# Substitutions in a minibinder against UDP-glucose 4-epimerase

The target is UDP-glucose 4-epimerase.

Target sequence: MGGAGAGPGTGGQDGATAVARVDVTPEAAAVIRQLRATHGPLMFHQSGGCCDGSAPMCYPVGDFRVGQRDVFLGEVEGCPVYIGGAQFEYWQHTHLTLDVVKGRGAGFSLESPLGVRFLTRSRVFTDEEYERVKNAPPPRRGPPE

Starting binder sequence: GIEEEFEGLSPEEQMDYLMMSIGHIVIRNKNDEDAIAEILELLERLNPRLAEVFREAIKEKGGDLHDAIYAVVKEMYRQVERQ

This is the structural model for those sequences.
Amino acid sequence: MGGAGAGPGTGGQDGATAVARVDVTPEAAAVIRQLRATHGPLMFHQSGGCCDGSAPMCYPVGDFRVGQRDVFLGEVEGCPVYIGGAQFEYWQHTHLTLDVVKGRGAGFSLESPLGVRFLTRSRVFTDEEYERVKNAPPPRRGPPE
Amino acid sequence: GIEEEFEGLSPEEQMDYLMMSIGHIVIRNKNDEDAIAEILELLERLNPRLAEVFREAIKEKGGDLHDAIYAVVKEMYRQVERQ
Repeated sequence: MGGAGAGPGTGGQDGATAVARVDVTPEAAAVIRQLRATHGPLMFHQSGGCCDGSAPMCYPVGDFRVGQRDVFLGEVEGCPVYIGGAQFEYWQHTHLTLDVVKGRGAGFSLESPLGVRFLTRSRVFTDEEYERVKNAPPPRRGPPE
Repeated sequence: GIEEEFEGLSPEEQMDYLMMSIGHIVIRNKNDEDAIAEILELLERLNPRLAEVFREAIKEKGGDLHDAIYAVVKEMYRQVERQ
């Protein structure tokens, strides 16, 4: 199999870079591209929920009002990902991966008509990752500037 | 009571309940000392092993709340993996 493909190569200039808090599986990335082609720019918001594997909501940018306490975790496939502030207090020690499985998505989430649902998978940061995130500037909160 | 309802949850549900409870404790307390005391009280009731982990991490890190929560989260994941 082949080449390096998608290198995140441009991001490697600072070697000891910030640890990403969020990532995406190839399967979820493909669904995101499909939805973006239909709906334009997308975003994700993980609001509330008590359990690992909670379903983030996928919205067109502009349709969900990001709250002042929401935390910007990063981007997946060019889509900003937010989590609720209260939820961040207990998820901040974990890395979240956006995945997709067969099923019906939550409520008004855009993927539901496709017969799939997004979900987050979590793992605890390694000690090295934890030290880096602890020493980095905290993620910004609130709607984009 | 609450201990019985908690024991009836799956290991993953127990972890999520404790994580959510810890987050709310941190948010509602204005200082770390009060949050530490409340977290210890919660963990002693529901998962004494995690209380031990939290207490030891507080001792080692000079009372750093976030380091102690991280230690507890690591142990939670290990407990779930043992299932």

Every structure and binding outcome described here is a computed prediction, not a measurement.

1. If Y17I and Y77M are made, the binder is predicted to bind far worse than the starting design, which remains the working design. Binder Y17 has no lasting contact, but Y77 lies against target T94, R123 and V124 and hydrogen-bonds to S122. The mutant cannot be placed reliably on the target. Losing the ring and hydroxyl of Y77 is a plausible cause, though Y17I may also matter.

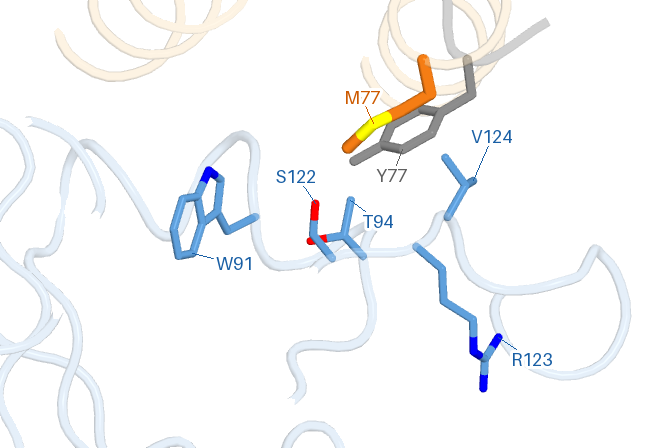
Y77M beside target T94, S122, R123 and V124, with the old side chain gray, the new one orange and target residues blue. Here and below, any dashes link polar atoms that lie close in one sampled model; the description keeps to bonds found in a majority of the models.

2. The predicted affinity conferred by M19R and V73Y exceeds that of the working design. Binder M19 rests on target Y90, whereas arginine meets W91 and hydrogen-bonds to the C50 backbone. At binder position 73, tyrosine trades valine's contact with target V124 for H93, T94 and a hydrogen bond to the Y90 backbone. Binder H24 and H66 also gain hydrogen bonds, to target Y90 and H93 respectively. Longer side chains with polar tips seem to suit these backbone groups, and both substitutions are carried forward.

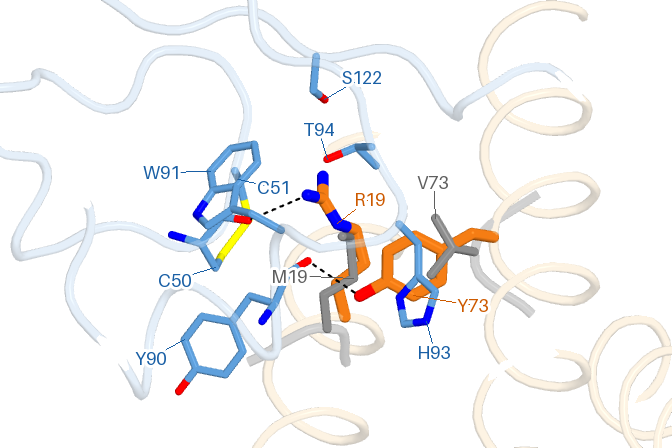
M19R and V73Y among target C50, Y90, W91, H93 and T94.

3. The pair I27L and A68L is worth a look, because it improves predicted binding. Binder L27 touches target A86 and E89 just as isoleucine does, and position 68 has no steady contact before or after. Elsewhere, binder R19 gains packing against target Y90 and binder Y77 against target S122, while binder D16 leaves target C50. The contacts do not clearly explain the gain; a subtle adjustment of the helices is possible. Both substitutions join the working design.

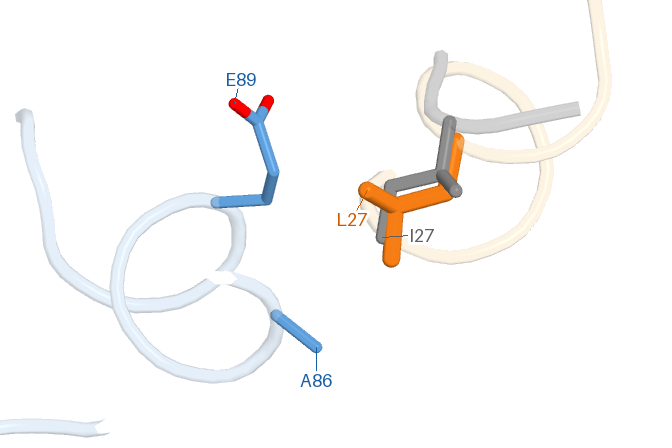
I27L next to target A86 and E89.

4. With G23Y and Y70V, the binder is expected to bind far worse, and no dependable complex emerges. Binder Y70 nestles among target H93, V124, F125 and Y130, hydrogen-bonding to the backbone from F125 to D127 and to the D127 side chain. Valine has neither the reach nor the hydroxyl for this. Binder G23 grazes target E89 and Y90, so a large ring there may add crowding.

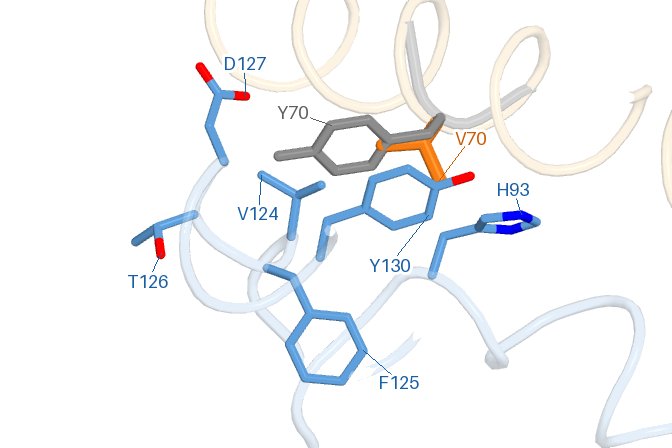
Y70V, laid onto the working design's pose, with target H93, V124 to D127 and Y130.

5. The computed affinity with R28A and E33A roughly equals that of the working design, which stays unchanged. Neither binder position engages the target, whether charged or trimmed to alanine, so these charges appear dispensable for recognition. Binder D16 comes close to the similarly charged target D52, at no evident net cost.

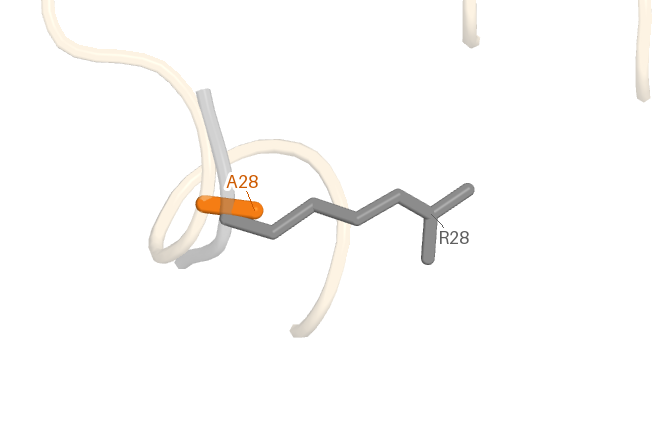
R28A, with no target residue close enough to be drawn.

6. Y70K with Y77F merits a look, because it severely impairs predicted binding. No reliable bound arrangement is found. Lysine puts a flexible, charged chain where the binder's ring lies among target H93, V124, F125 and Y130. Phenylalanine preserves the ring at binder position 77 but lacks the hydroxyl that bonds to target S122. Either loss could contribute.

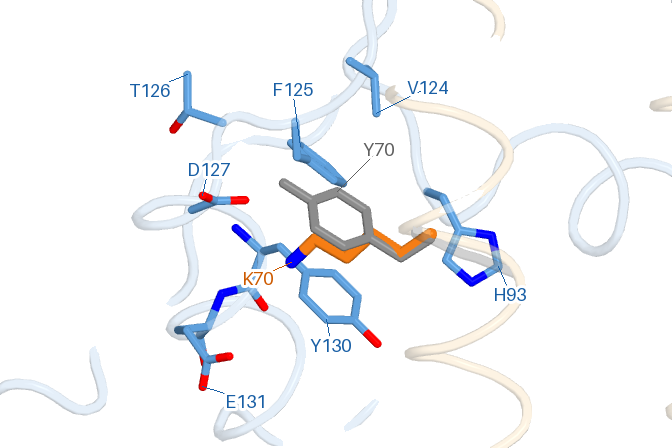
Y70K, overlaid on the working design's pose, with target H93, V124 to D127, Y130 and E131.

7. If N47Q and R82E are made, the binder is expected to bind about equally well. Binder position 47 lies in a loop and 82 in helix 5, and neither holds a target contact in either form. This probably explains why a longer amide and a reversed charge are tolerated. Neither substitution is kept.

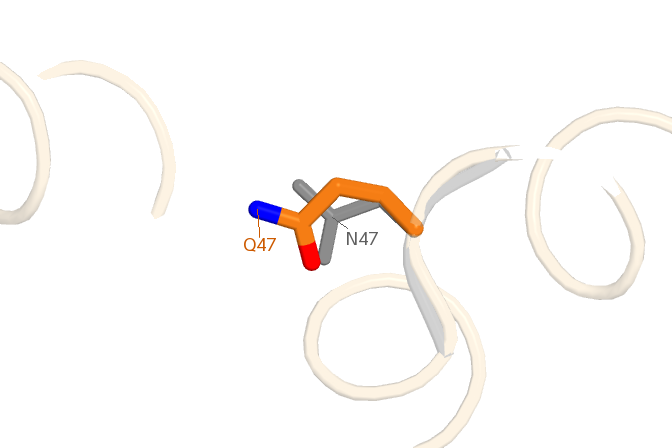
N47Q, with no target residue near enough to appear.

8. The modelled affinity conferred by D16Y and K74H falls far below that of the working design. Binder D16 touches target C51, while tyrosine spreads over C50, C51 and D52 and hydrogen-bonds to D52. Binder H74 stays on target V124 and bonds to the F125 backbone, but lysine's salt bridge to D127 is gone. Binder Y70 also slips off target H93. The new contacts may fail to repay the ion pair, which a shorter, mostly neutral histidine is poorly equipped to make.

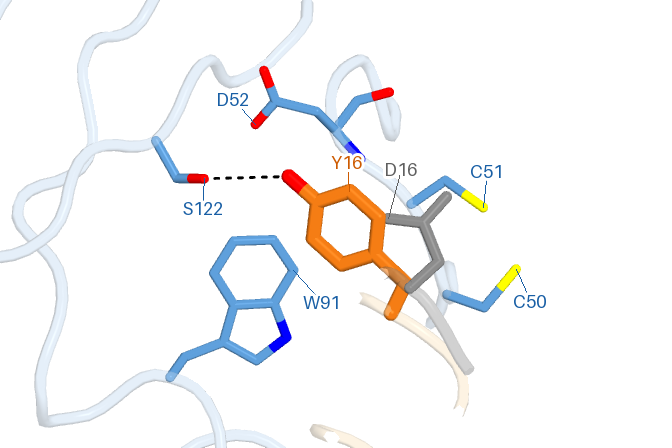
D16Y beside target C50, C51 and D52.

9. M20W with Y73T deserves attention, because it weakens predicted binding. Binder M20 sits against target C50, whereas the bulkier tryptophan only brushes G49, C50 and Y90. Binder T73 returns to target V124, like the original valine, giving up H93, T94 and the Y90 backbone bond. The hydrogen bonds that binder H24 and H66 acquire in mutant 2 disappear too, suggesting that Y73 helps seat the surrounding interface.

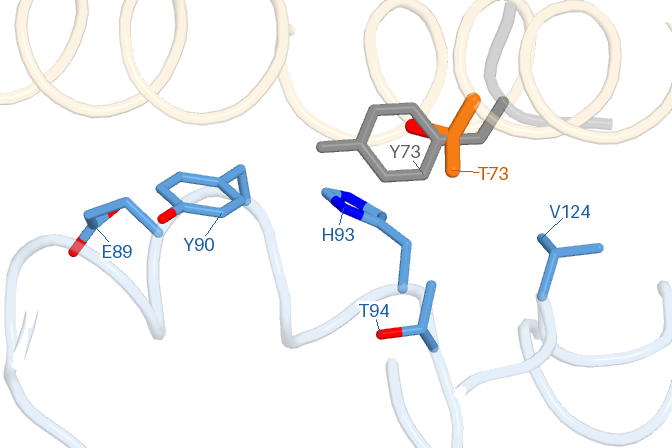
Y73T among target Y90, H93, T94 and V124.

10. If R19M and Y70L are introduced, predicted binding becomes far worse, and the mutant has no trustworthy placement. Methionine cannot make the side-chain hydrogen bond from binder R19 to the target C50 backbone, yet the starting design docks with methionine there. Suspicion therefore falls more on Y70L: leucine is hydrophobic, but cannot reproduce tyrosine's hydrogen bonds to target F125, T126 and D127.

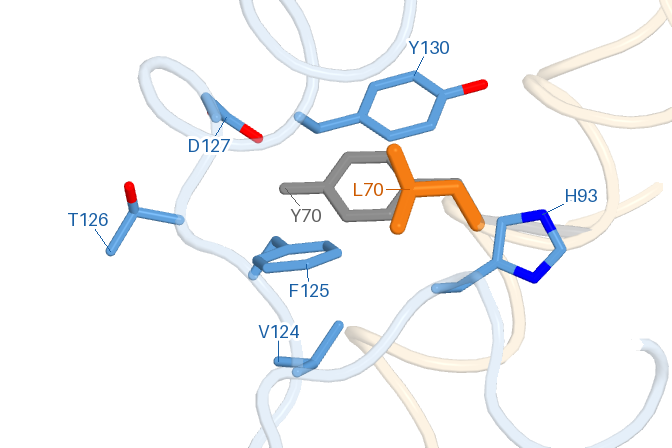
Y70L, superimposed on the working design's pose, with target H93, V124 to D127 and Y130.

11. The predicted affinity with H24V and L27V trails that of the working design. Binder H24 both leans on and hydrogen-bonds to target Y90, which valine scarcely reaches. At binder position 27, valine retains target E89 but loses A86. Binder M20 gains contact with target Y90, yet the two valines seem too short to cover this target helix.

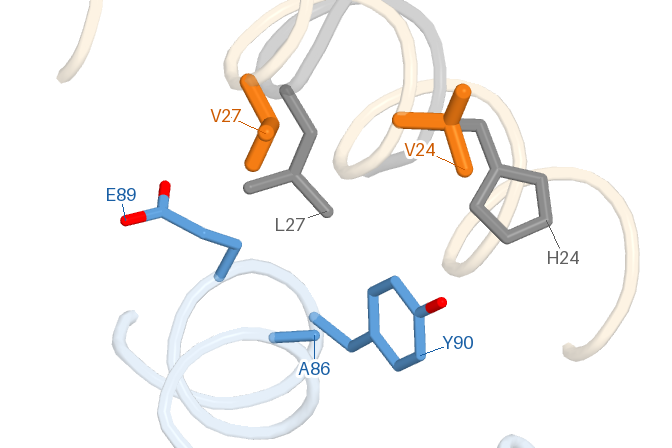
L27V and H24V facing target A86, E89 and Y90.

12. The combination of R19I and M20F is of interest, because it lowers computed affinity. Binder I19 keeps target Y90 but loses W91 and the bond to the C50 backbone. Binder F20 adds target Y90 to its C50 contact, while binder H24 loses its hold on that tyrosine. Added nonpolar surface appears to be a poor exchange for the hydrogen bonds of binder R19 and H24.

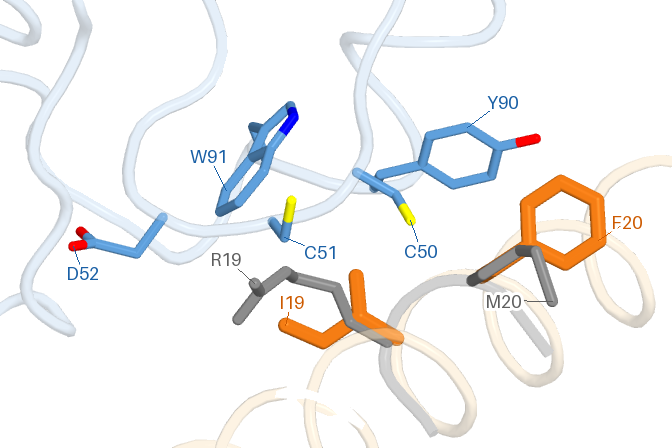
R19I and M20F near target C50, Y90 and W91.

13. If D16N and K74H are made, the binder is predicted to bind far worse. Binder N16 keeps target C51 and adds C50, while binder H74 keeps target V124 without the salt bridge to D127. Binder R19 no longer packs against target Y90 and W91, nor binder Y70 against target H93. The resemblance to mutant 8 points toward K74H, although both mutants also remove binder D16.

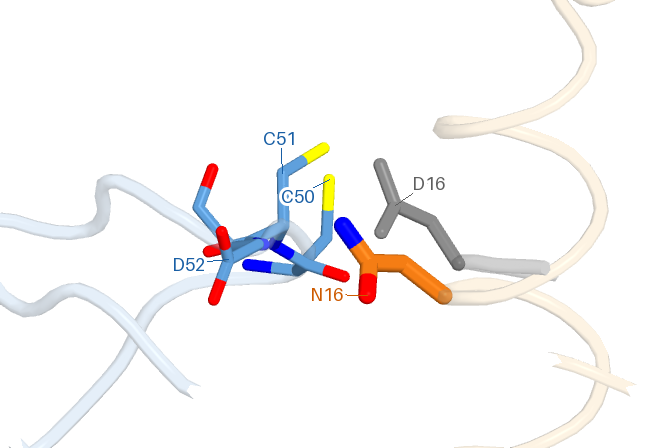
D16N alongside target C50, C51 and D52.

14. The affinity computed for L27K and Y73H trails the working design's by a wide margin. Binder K27 abandons target A86 and E89 and approaches target R69, where like charges probably repel. Binder H73 still meets target H93 but misses T94 and the Y90 backbone, and binder H24 again lets go of target Y90. The smaller ring seems unable to span the site as tyrosine does.

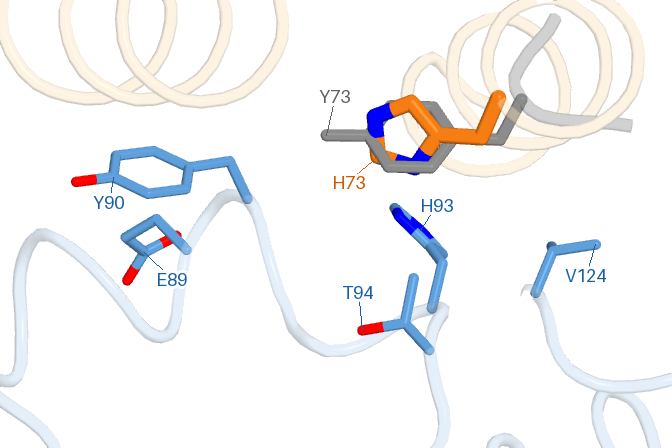
Y73H with target E89, Y90, H93, T94 and V124.

15. D16E with R19H is worth examining, because it sharply reduces predicted binding. Glutamate preserves the charge at binder position 16 but moves from target C51 to C50. Binder H19 retains target W91 and bonds to the backbone of Y90 instead of C50. Binder H24 loses target Y90, and binder Y73 loses target T94. Changing side-chain lengths here may unsettle the neighbouring contacts.

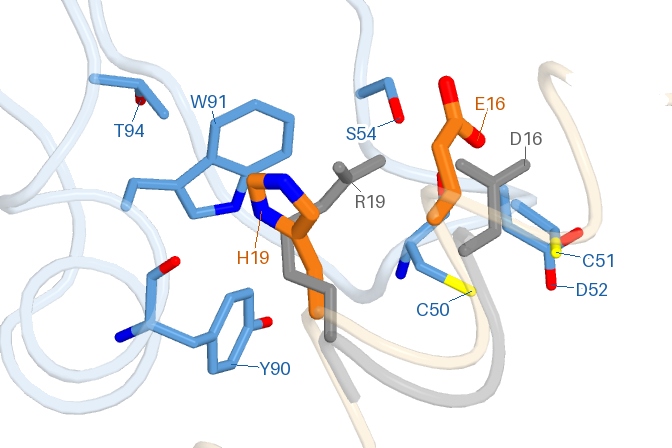
R19H and D16E near target C50, C51, D52, Y90 and W91.

16. With D16S and Y77T, the binder is expected to bind far worse. Binder S16 holds target C51 and adds a hydrogen bond to the D52 backbone. Binder T77, however, only skims target V124, where tyrosine covers T94 and the strand from S122 to V124. Binder R19 also loses target W91, and binder Y73 loses target T94. Uncovering the strand is a likely cause, though the loss of binder D16 may contribute.

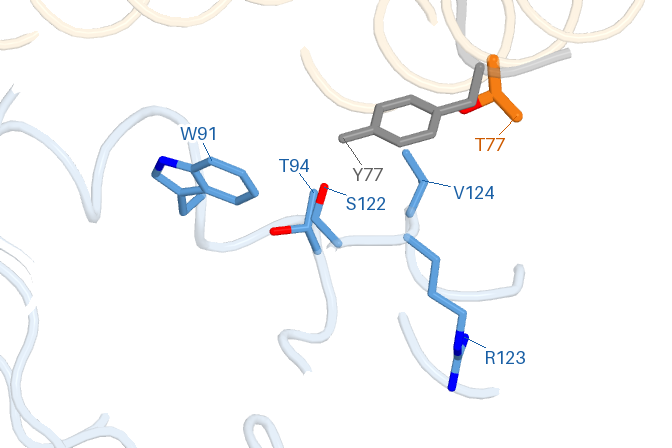
Y77T opposite target T94, S122, R123 and V124.

17. The predicted affinity conferred by V26A and D67S lies far below that of the working design, with no credible bound structure. Binder V26 only brushes target E89, whereas binder D67 hydrogen-bonds to target Y130 and forms a salt bridge with K134. Serine cannot supply that charge, which may explain the result, but V26A could also loosen the binder's own packing.

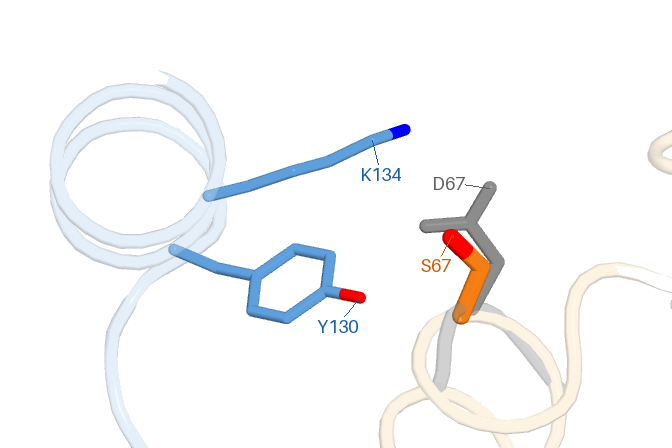
D67S, laid onto the working design's pose, with target Y130 and K134.

The best design by predicted binding is mutant 3, which carries M19R, I27L, A68L and V73Y and has a confidently modelled interface.

Final binder sequence: GIEEEFEGLSPEEQMDYLRMSIGHIVLRNKNDEDAIAEILELLERLNPRLAEVFREAIKEKGGDLHDLIYAVYKEMYRQVERQ

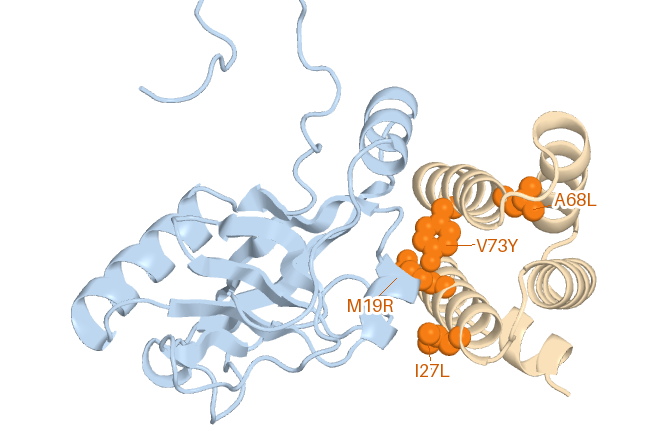
The whole final complex, with the target pale blue, the binder pale orange and the side chains that differ from the start as orange spheres.

The predictions favor a binder that presents tyrosines along helix 5: Y70 for the target segment from V124 to Y130, Y73 for target H93, T94 and the Y90 backbone, and Y77 for the target strand from S122 to V124. Each combines ring packing with hydrogen bonding. Beside them, binder D67 and K74 complement the charges of target K134 and D127, while binder H66 and I69 meet target H93.

On binder helix 2, the favored residues are D16 and M20 against the target's cysteine loop, R19 reaching the target C50 backbone, H24 bonding to target Y90, and L27 covering target A86 and E89. Binder L68 accompanies L27 without a steady contact of its own. Because every mutant pairs two substitutions, these individual preferences remain inferences. The predictions argue against replacing the interface tyrosines, removing the salt bridges, placing positive charge near target R69, or trading hydrogen-bonding side chains for purely nonpolar ones.